# Designing a minibinder against a blue copper domain protein

The target was a blue (type 1) copper domain-containing protein from Methanomicrobia.

Target sequence: MVAITLTAEGMAFDTKEITVPAGSPVEMTFENRDTGVPHNFALYRDSSAAEKFFAGEVITGPKTVTYTFTAPSGKGRFFFRCDVHPKMMTGAFVTT

Starting binder sequence: DEEELERRVERFARESGREIRREPGFDARRHREYLRSLLRGLERNGMEDNPDEFFRDVIEPAPAMTPREKRIMLRLLRRRYGLR

Folding the sequences together gives this model.
């Protein structure tokens, strides 16, 4: 189990890149610090969002939840975003 | 800077609170904290020169506001920031 944290504040994630082993089970502590603002973490193959690997429950801040998912099995660079703010809240999910 | 952010939050909270406080369920503390989240987000995303798109993208999906509250917020934010 790979344990990571991700924080949303000011309509932004606290990182632009997450790196984990390919195929690893991930336990993400997701903290939404934006009072009154809905956020989540969602993971896709690329920015088209056509192929979804995971979409976390949308939570309205301030709130912290745990997301559990399996990282993509292949090595590569994948796309994560907040589904509520897909243009401004994005990043890369890298598997090694 | 953080001091300027808090001055903008206070000024806007006072102005918007006067119009929105008549809505059911209004809470002045939550309103102020929500405004702080919005204005911090505007600065962090570098959208001070195009605030209408930012505010629309953030306010329209907000679950805690009625459609009327959203219209009031957008109008007041456009007035405050549209002149800058």
């Amino acid at each position: 189990m790979v344990a990571i944290t991700l924080t949303a504040e000011g309509m932004a994630f606290d990182t632009k890149e997450i790196t984990v082993p390919a195929g690893s089970p991930v336990e993400m502590t997701f903290e939404n610090r934006d009072t009154g603002v809905p956020h989540n973490f969602a993971l896709y193959r690329d920015s088209s969002a056509a192929e979804k690997f995971f979409a976390g429950e949308v939570i309205t801040g301030p709130k912290t939840v745990t997301y559990t998912f399996t990282a993509p099995s292949g090595k590569g660079r994948f796309f994560f975003r907040c589904d509520v703010h897909p243009k401004m809240m994005t990043g890369a999910f890298v598997t090694t | 800077d953080e001091e300027e952010l808090e001055r903008r939050v206070e000024r806007f909270a006072r102005e918007s609170g006067r119009e929105i406080r008549r809505e059911p369920g209004f809470d002045a503390r939550r309103h102020r904290e929500y405004l702080r989240s919005l204005l911090r987000g505007l600065e962090r995303n570098g959208m001070e020169d195009n605030p209408d798109e930012f505010f629309r993208d953030v306010i329209e999906p907000a679950p805690a506001m009625t459609p009327r509250e959203k219209r009031i917020m957008l109008r007041l934010l456009r007035r405050r920031y549209g002149l800058r």

All structures and effects on binding were computed with a model rather than measured.

## 1. Y34F

Y34, in helix 2 of the starting binder, lay against target G36 and V37. With Y34F, predicted affinity rose sharply, and this candidate became the template for further mutations. Phenylalanine kept both contacts, binder S37 moved its hydrogen bond from the target's T35 backbone to D34, and binder D57 reached target M88. This nonpolar patch probably suited a ring with no hydroxyl to bury.

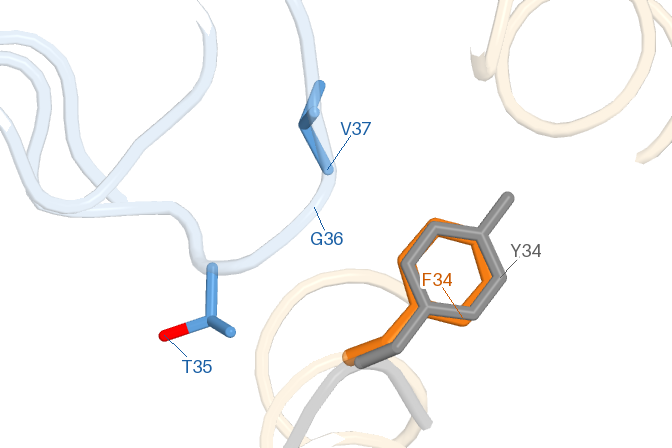
Y34F beside target T35, G36 and V37, with the old side chain gray, the new one orange and target residues blue. Dashes in these pictures mark polar contacts in a single prediction; the discussion ignores those that don't recur across predictions.

## 2. A64N

A64N changed a binder loop residue with no steady target contact. The mutation was predicted to be tolerated, and the template stayed as it was. Asparagine only grazed target G36 and T60, probably too lightly to matter.

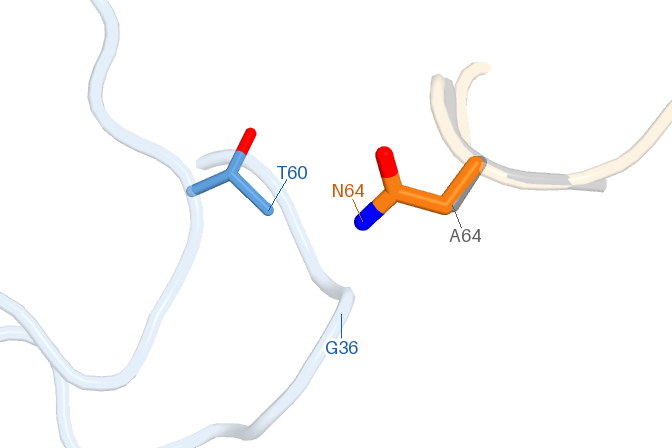
A64N with target G36 and T60.

## 3. V58Y

Binder V58, in helix 3, rested on target M11. V58Y was predicted to weaken binding severely and was discarded. The tyrosine could not be placed reliably, though one possibility is that it was too large for the space valine filled.

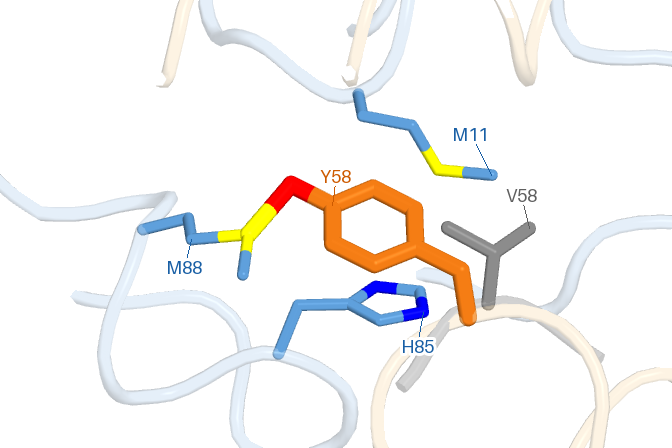
V58Y with target M11, H85 and M88.

## 4. R44Y

R44Y replaced a helix 2 arginine that hydrogen-bonded to the backbone of target E9. Predicted affinity fell, so R44 stayed. Tyrosine leaned on target A12 without making that bond, suggesting that packing was a poor substitute for arginine's long-reaching donor group.

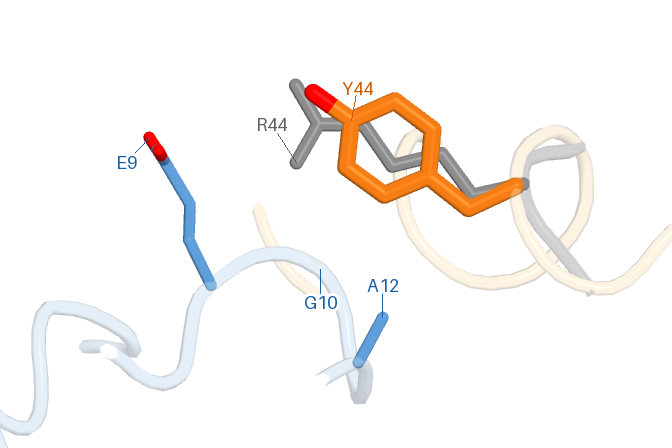
R44Y with target E9, G10 and A12.

## 5. L5F/N45H

Binder L5, in helix 1, had no steady target contact, while N45, in helix 2, hydrogen-bonded to the backbone of target G10 and M11. L5F/N45H was predicted to be advantageous and became the template.

H45 kept the M11 bond and packed against target M88, while F5 made no lasting contact. Binder R40 lost its salt bridge to target E9, and binder F54 its contact with M11. Location makes histidine the likelier contributor, but neither mutation was tested alone.

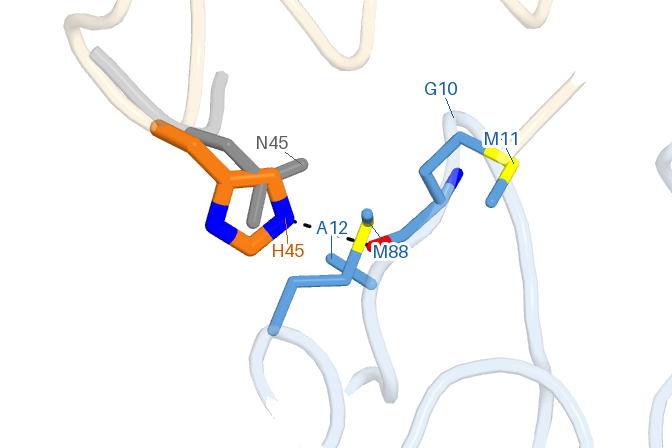
N45H with target G10, M11, A12 and M88.

## 6. F34Y

F34Y restored the hydroxyl to the binder ring lying on target G36 and V37. Predicted affinity fell steeply, and the template kept F34. Tyrosine held both contacts, and binder R44 and V58 gained others, although binder P63 lost touch with target T60. The result agreed with candidate 1 that the hydroxyl was costly.

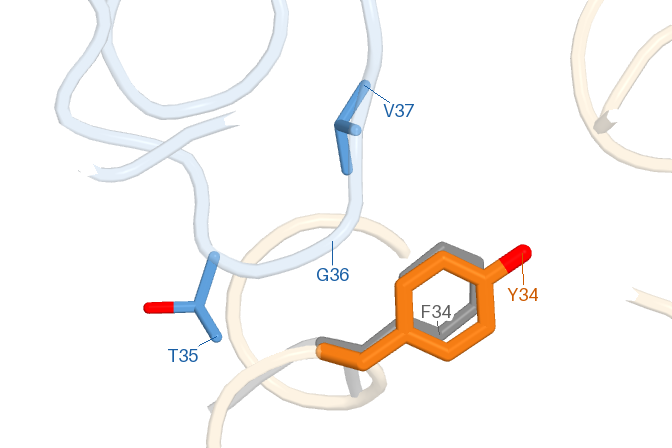
F34Y with target T35, G36 and V37.

## 7. E33L/R40S

In helix 2, binder E33 touched target T35 and binder R40 touched target G10. E33L/R40S left predicted affinity about level and was not adopted. Leucine still met T35, serine only brushed G10, and binder R44 gained a bond to the G10 backbone. Neither original side chain seemed essential, although opposing effects could have cancelled.

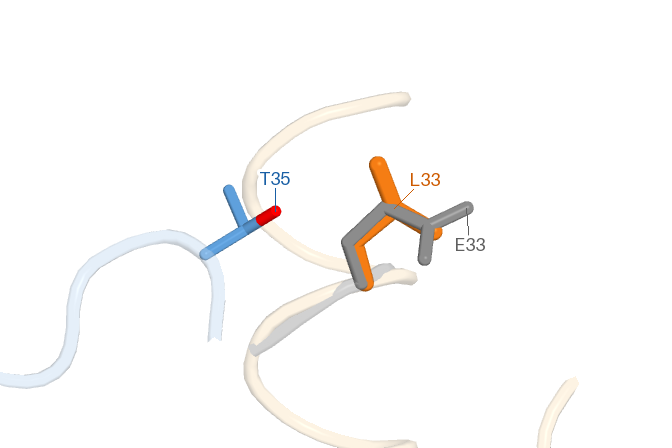
E33L with target T35.

## 8. D57N

Binder D57, in helix 3, made only glancing contact with target H85, K87 and M88. D57N was predicted to weaken binding and was set aside. Asparagine settled against M88, but removing the negative charge may have cost some attraction to K87.

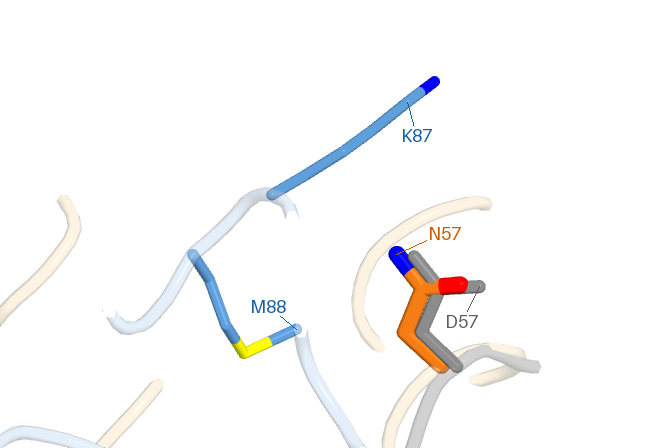
D57N with target K87 and M88.

## 9. D57V

D57V replaced the same aspartate at the fringe of target H85, K87 and M88. The mutation was predicted to be highly damaging, so D57 remained. Valine packed against M88, and binder R44 added contacts with target G10 and A12. A branched, nonpolar group was probably ill suited to a spot near the target's lysine.

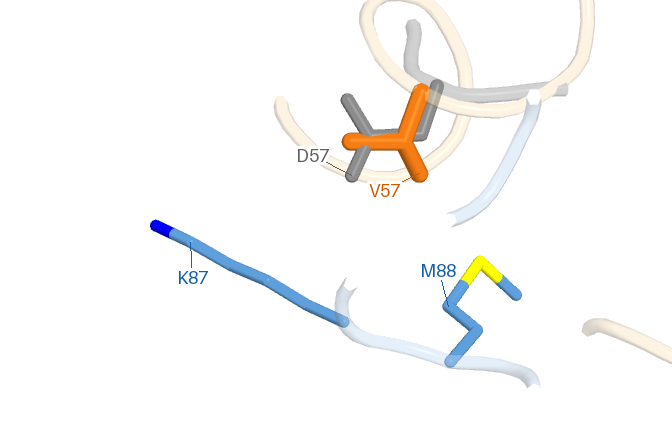
D57V with target K87 and M88.

## 10. R40E

R40E reversed the charge of a binder residue resting on target G10. Predicted affinity fell, and the template was unchanged. Glutamate still touched G10 but sat close to target E9, where the two negative charges probably repelled each other.

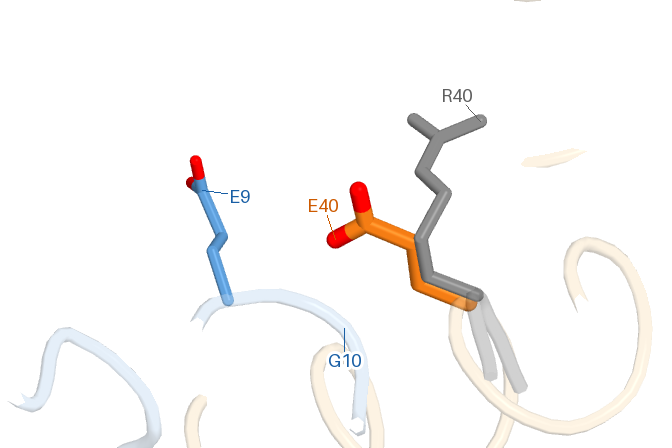
R40E with target E9 and G10.

## 11. A64N

A64N was tried again, now with L5F/N45H in the template and the loop alanine still lacking a steady target contact. Predicted affinity hardly moved, and A64 was retained. As before, asparagine merely skimmed target G36 and T60.

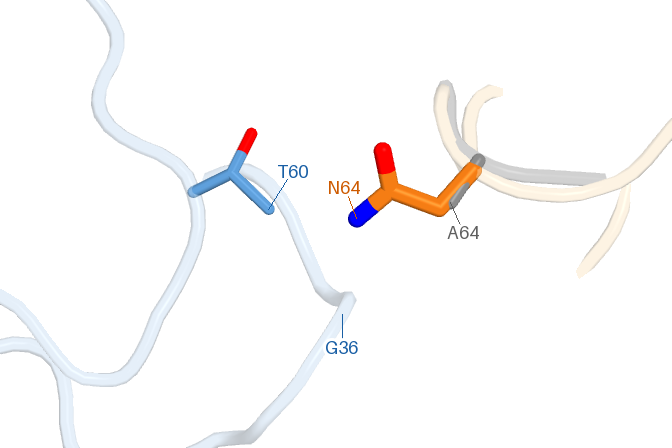
A64N beside target G36 and T60.

## 12. R40F

R40F put an aromatic ring where the binder's arginine met target G10. Binding was predicted to weaken greatly, and the candidate was dropped. The ring packed against target E9 and G10, perhaps shielding the acid from water without offering it a partner. Binder S37 traded its bond to target D34 for one to the T35 backbone, and binder H45 gained one to the G10 backbone.

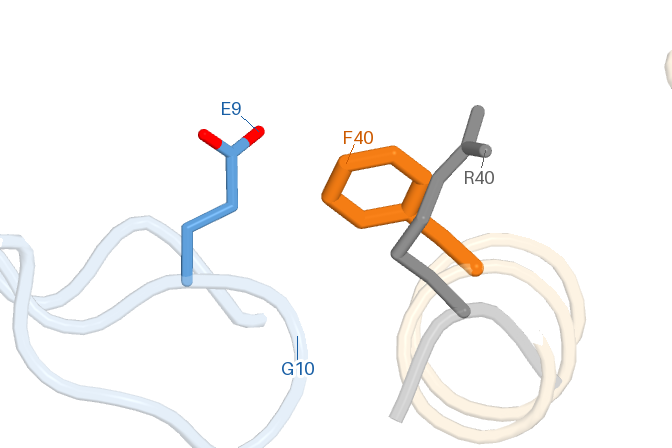
R40F with target E9 and G10.

## 13. I59V

I59V shortened a helix 3 residue that had no steady target contact. It was predicted to be tolerated but was not carried forward. Valine also stayed off the target, consistent with a position contributing little to the interface.

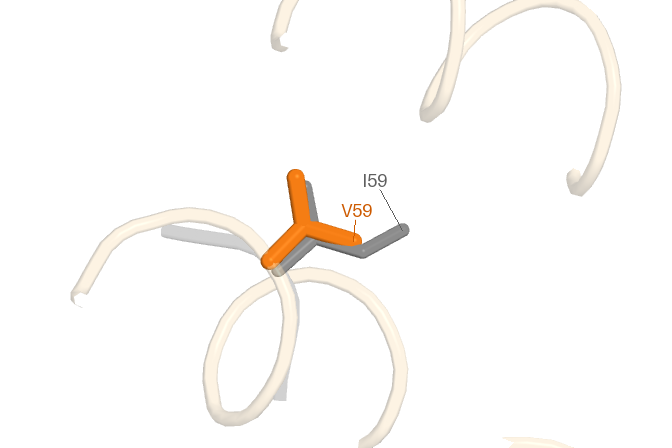
I59V, with no target residue near enough to draw.

## 14. F54Y

Binder F54, in helix 3, packed against target M88. F54Y was predicted to strengthen binding and became the template. Tyrosine kept that contact, and binder R44 gained a hydrogen bond to the backbone of target G10. That bond had also appeared in candidates that fared poorly, so the contacts did not clearly explain the gain.

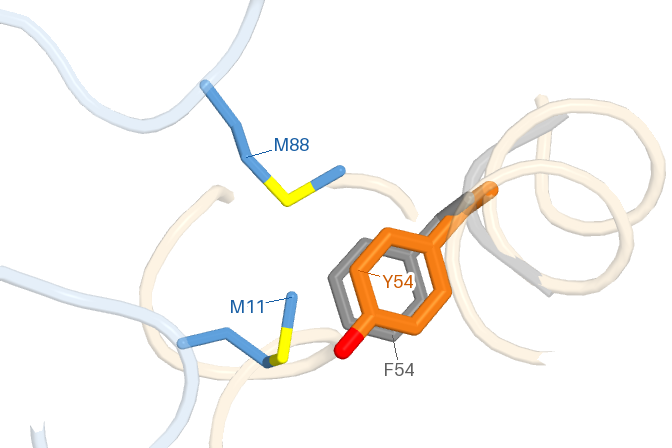
F54Y with target M11 and M88.

## 15. R44M/Y54F

Binder R44 now bonded to the backbone of target E9 and G10 and touched A12, while binder Y54 lay on target M88. With R44M/Y54F, predicted affinity fell sharply, and neither mutation was kept.

M44 scarcely reached the arginine's former partners, F54 touched target M11 and M88, and binder R30 and E33 lost interactions with target T35. Undoing F54Y probably explained part of the fall, and methionine's inability to donate those hydrogen bonds may have added to it.

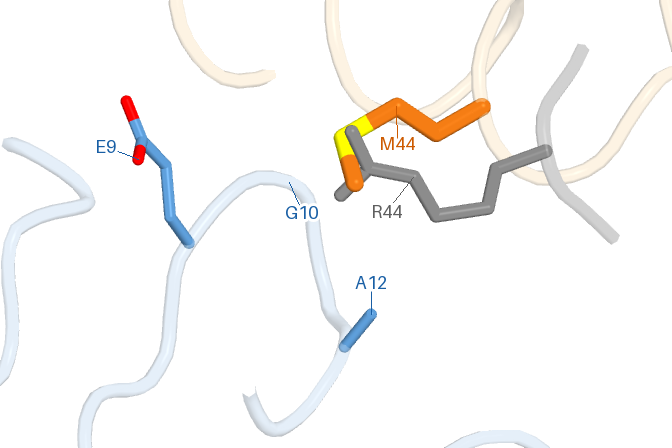
R44M with target E9, G10 and A12.

## 16. G41A

Binder G41, in helix 2, lay just within reach of target G10 and M11. G41A was predicted to be severely damaging, so glycine stayed. Alanine pressed against both residues, and binder R30 lost contact with target T35. Even one methyl group may have been enough to push the helix off its close fit to this target loop.

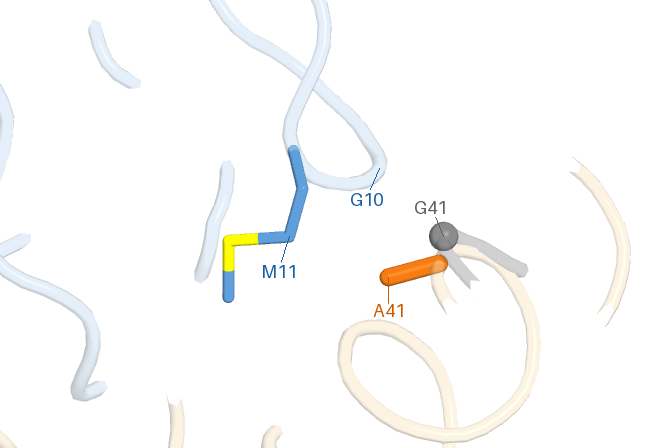
G41A with target G10 and M11.

## 17. S37R/R40M

Binder S37 touched and hydrogen-bonded to target D34, and binder R40 rested on target G10. S37R/R40M brought a large fall in predicted affinity and was rejected.

R37 formed a salt bridge with target E9, bonded to the backbone of target R33 and still touched D34, while M40 packed against E9 and G10. However, the D34 hydrogen bond disappeared, binder R30 and E33 lost interactions with target T35, and binder R44 lost its G10 bond. The new contacts may have displaced better ones, but neither mutation could be blamed alone.

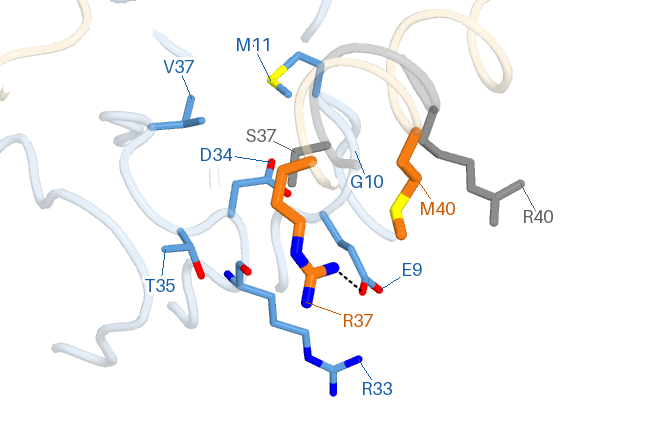
S37R/R40M with target E9, G10, M11, R33, D34, T35 and V37.

## 18. V58R

V58R placed a long, charged side chain where the binder's valine met target M11. Predicted affinity fell steeply, and V58 was retained. Like tyrosine earlier, arginine had no reliable modelled position. Both results suggested a site with little room for large, polar groups.

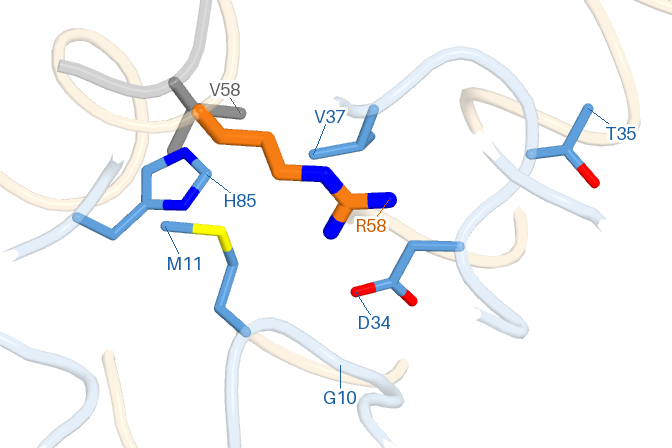
V58R with target G10, M11, D34, T35, V37 and H85.

## 19. D57S

In the current template, binder D57 formed a salt bridge with target K87. D57S was predicted to be tolerated, and the template stood. The serine residue made a backbone hydrogen bond to target H85, which may have offset the lost bridge. Asparagine and valine, tried on an earlier template, had shown no such compensation.

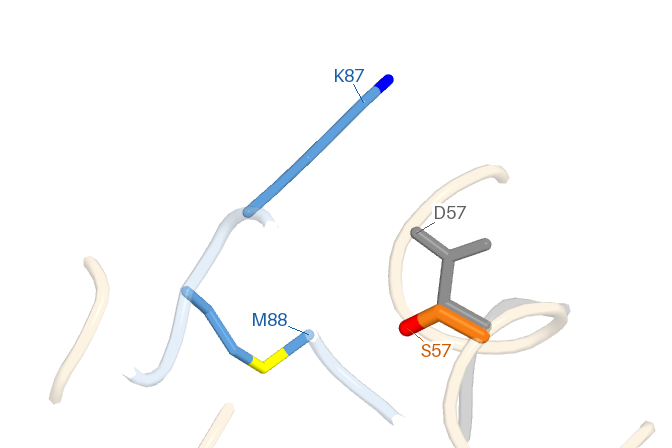
D57S with target K87 and M88.

## The final design

The best design was candidate 14, which carried L5F/Y34F/N45H/F54Y. Its predicted affinity was far above that of the starting binder, and its interface was modelled with confidence.

Final binder sequence: DEEEFERRVERFARESGREIRREPGFDARRHREFLRSLLRGLERHGMEDNPDEYFRDVIEPAPAMTPREKRIMLRLLRRRYGLR

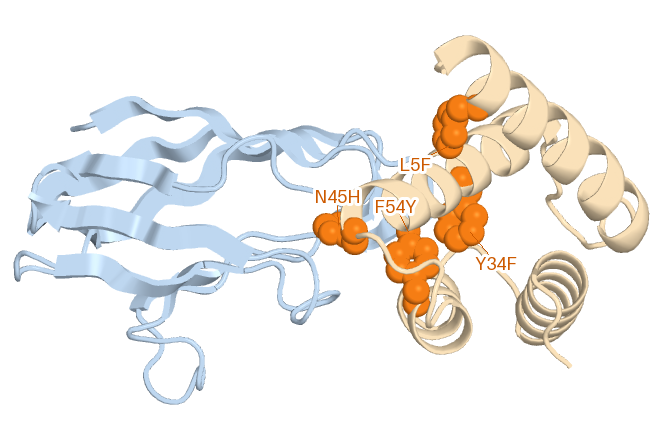
The final complex, with the target pale blue, the binder pale orange and side chains that differ from the start as orange spheres.

## What the target wants from a binder

Along binder helix 2, the predictions favored phenylalanine over tyrosine at 34, against target G36 and V37. Facing the target's E9 to A12 loop, they favored glycine at 41 for a close approach and arginine at 44 for backbone hydrogen bonds. Histidine at 45 linked target M11 and M88, although its benefit was seen only together with L5F. Binder S37 bonded to target D34, while binder R30 and E33 met target T35.

Along helix 3, the predictions favored tyrosine at 54 against target M88 and compact, nonpolar valine at 58 against target M11. Binder E53 and D57 paired with target K87, with serine an acceptable alternative at 57. The binder's loop prolines were never varied: P61 lay on target V84, and P63 on target P38 and T60.

The predictions argued against added bulk at binder positions 41 and 58, an acid or aromatic ring at 40 beside target E9, asparagine or valine at 57, the S37R/R40M pair, and giving up the backbone bonds of R44. Several candidates gained contacts while losing predicted affinity, so preserving the close fit appeared to matter more than touching more of the target.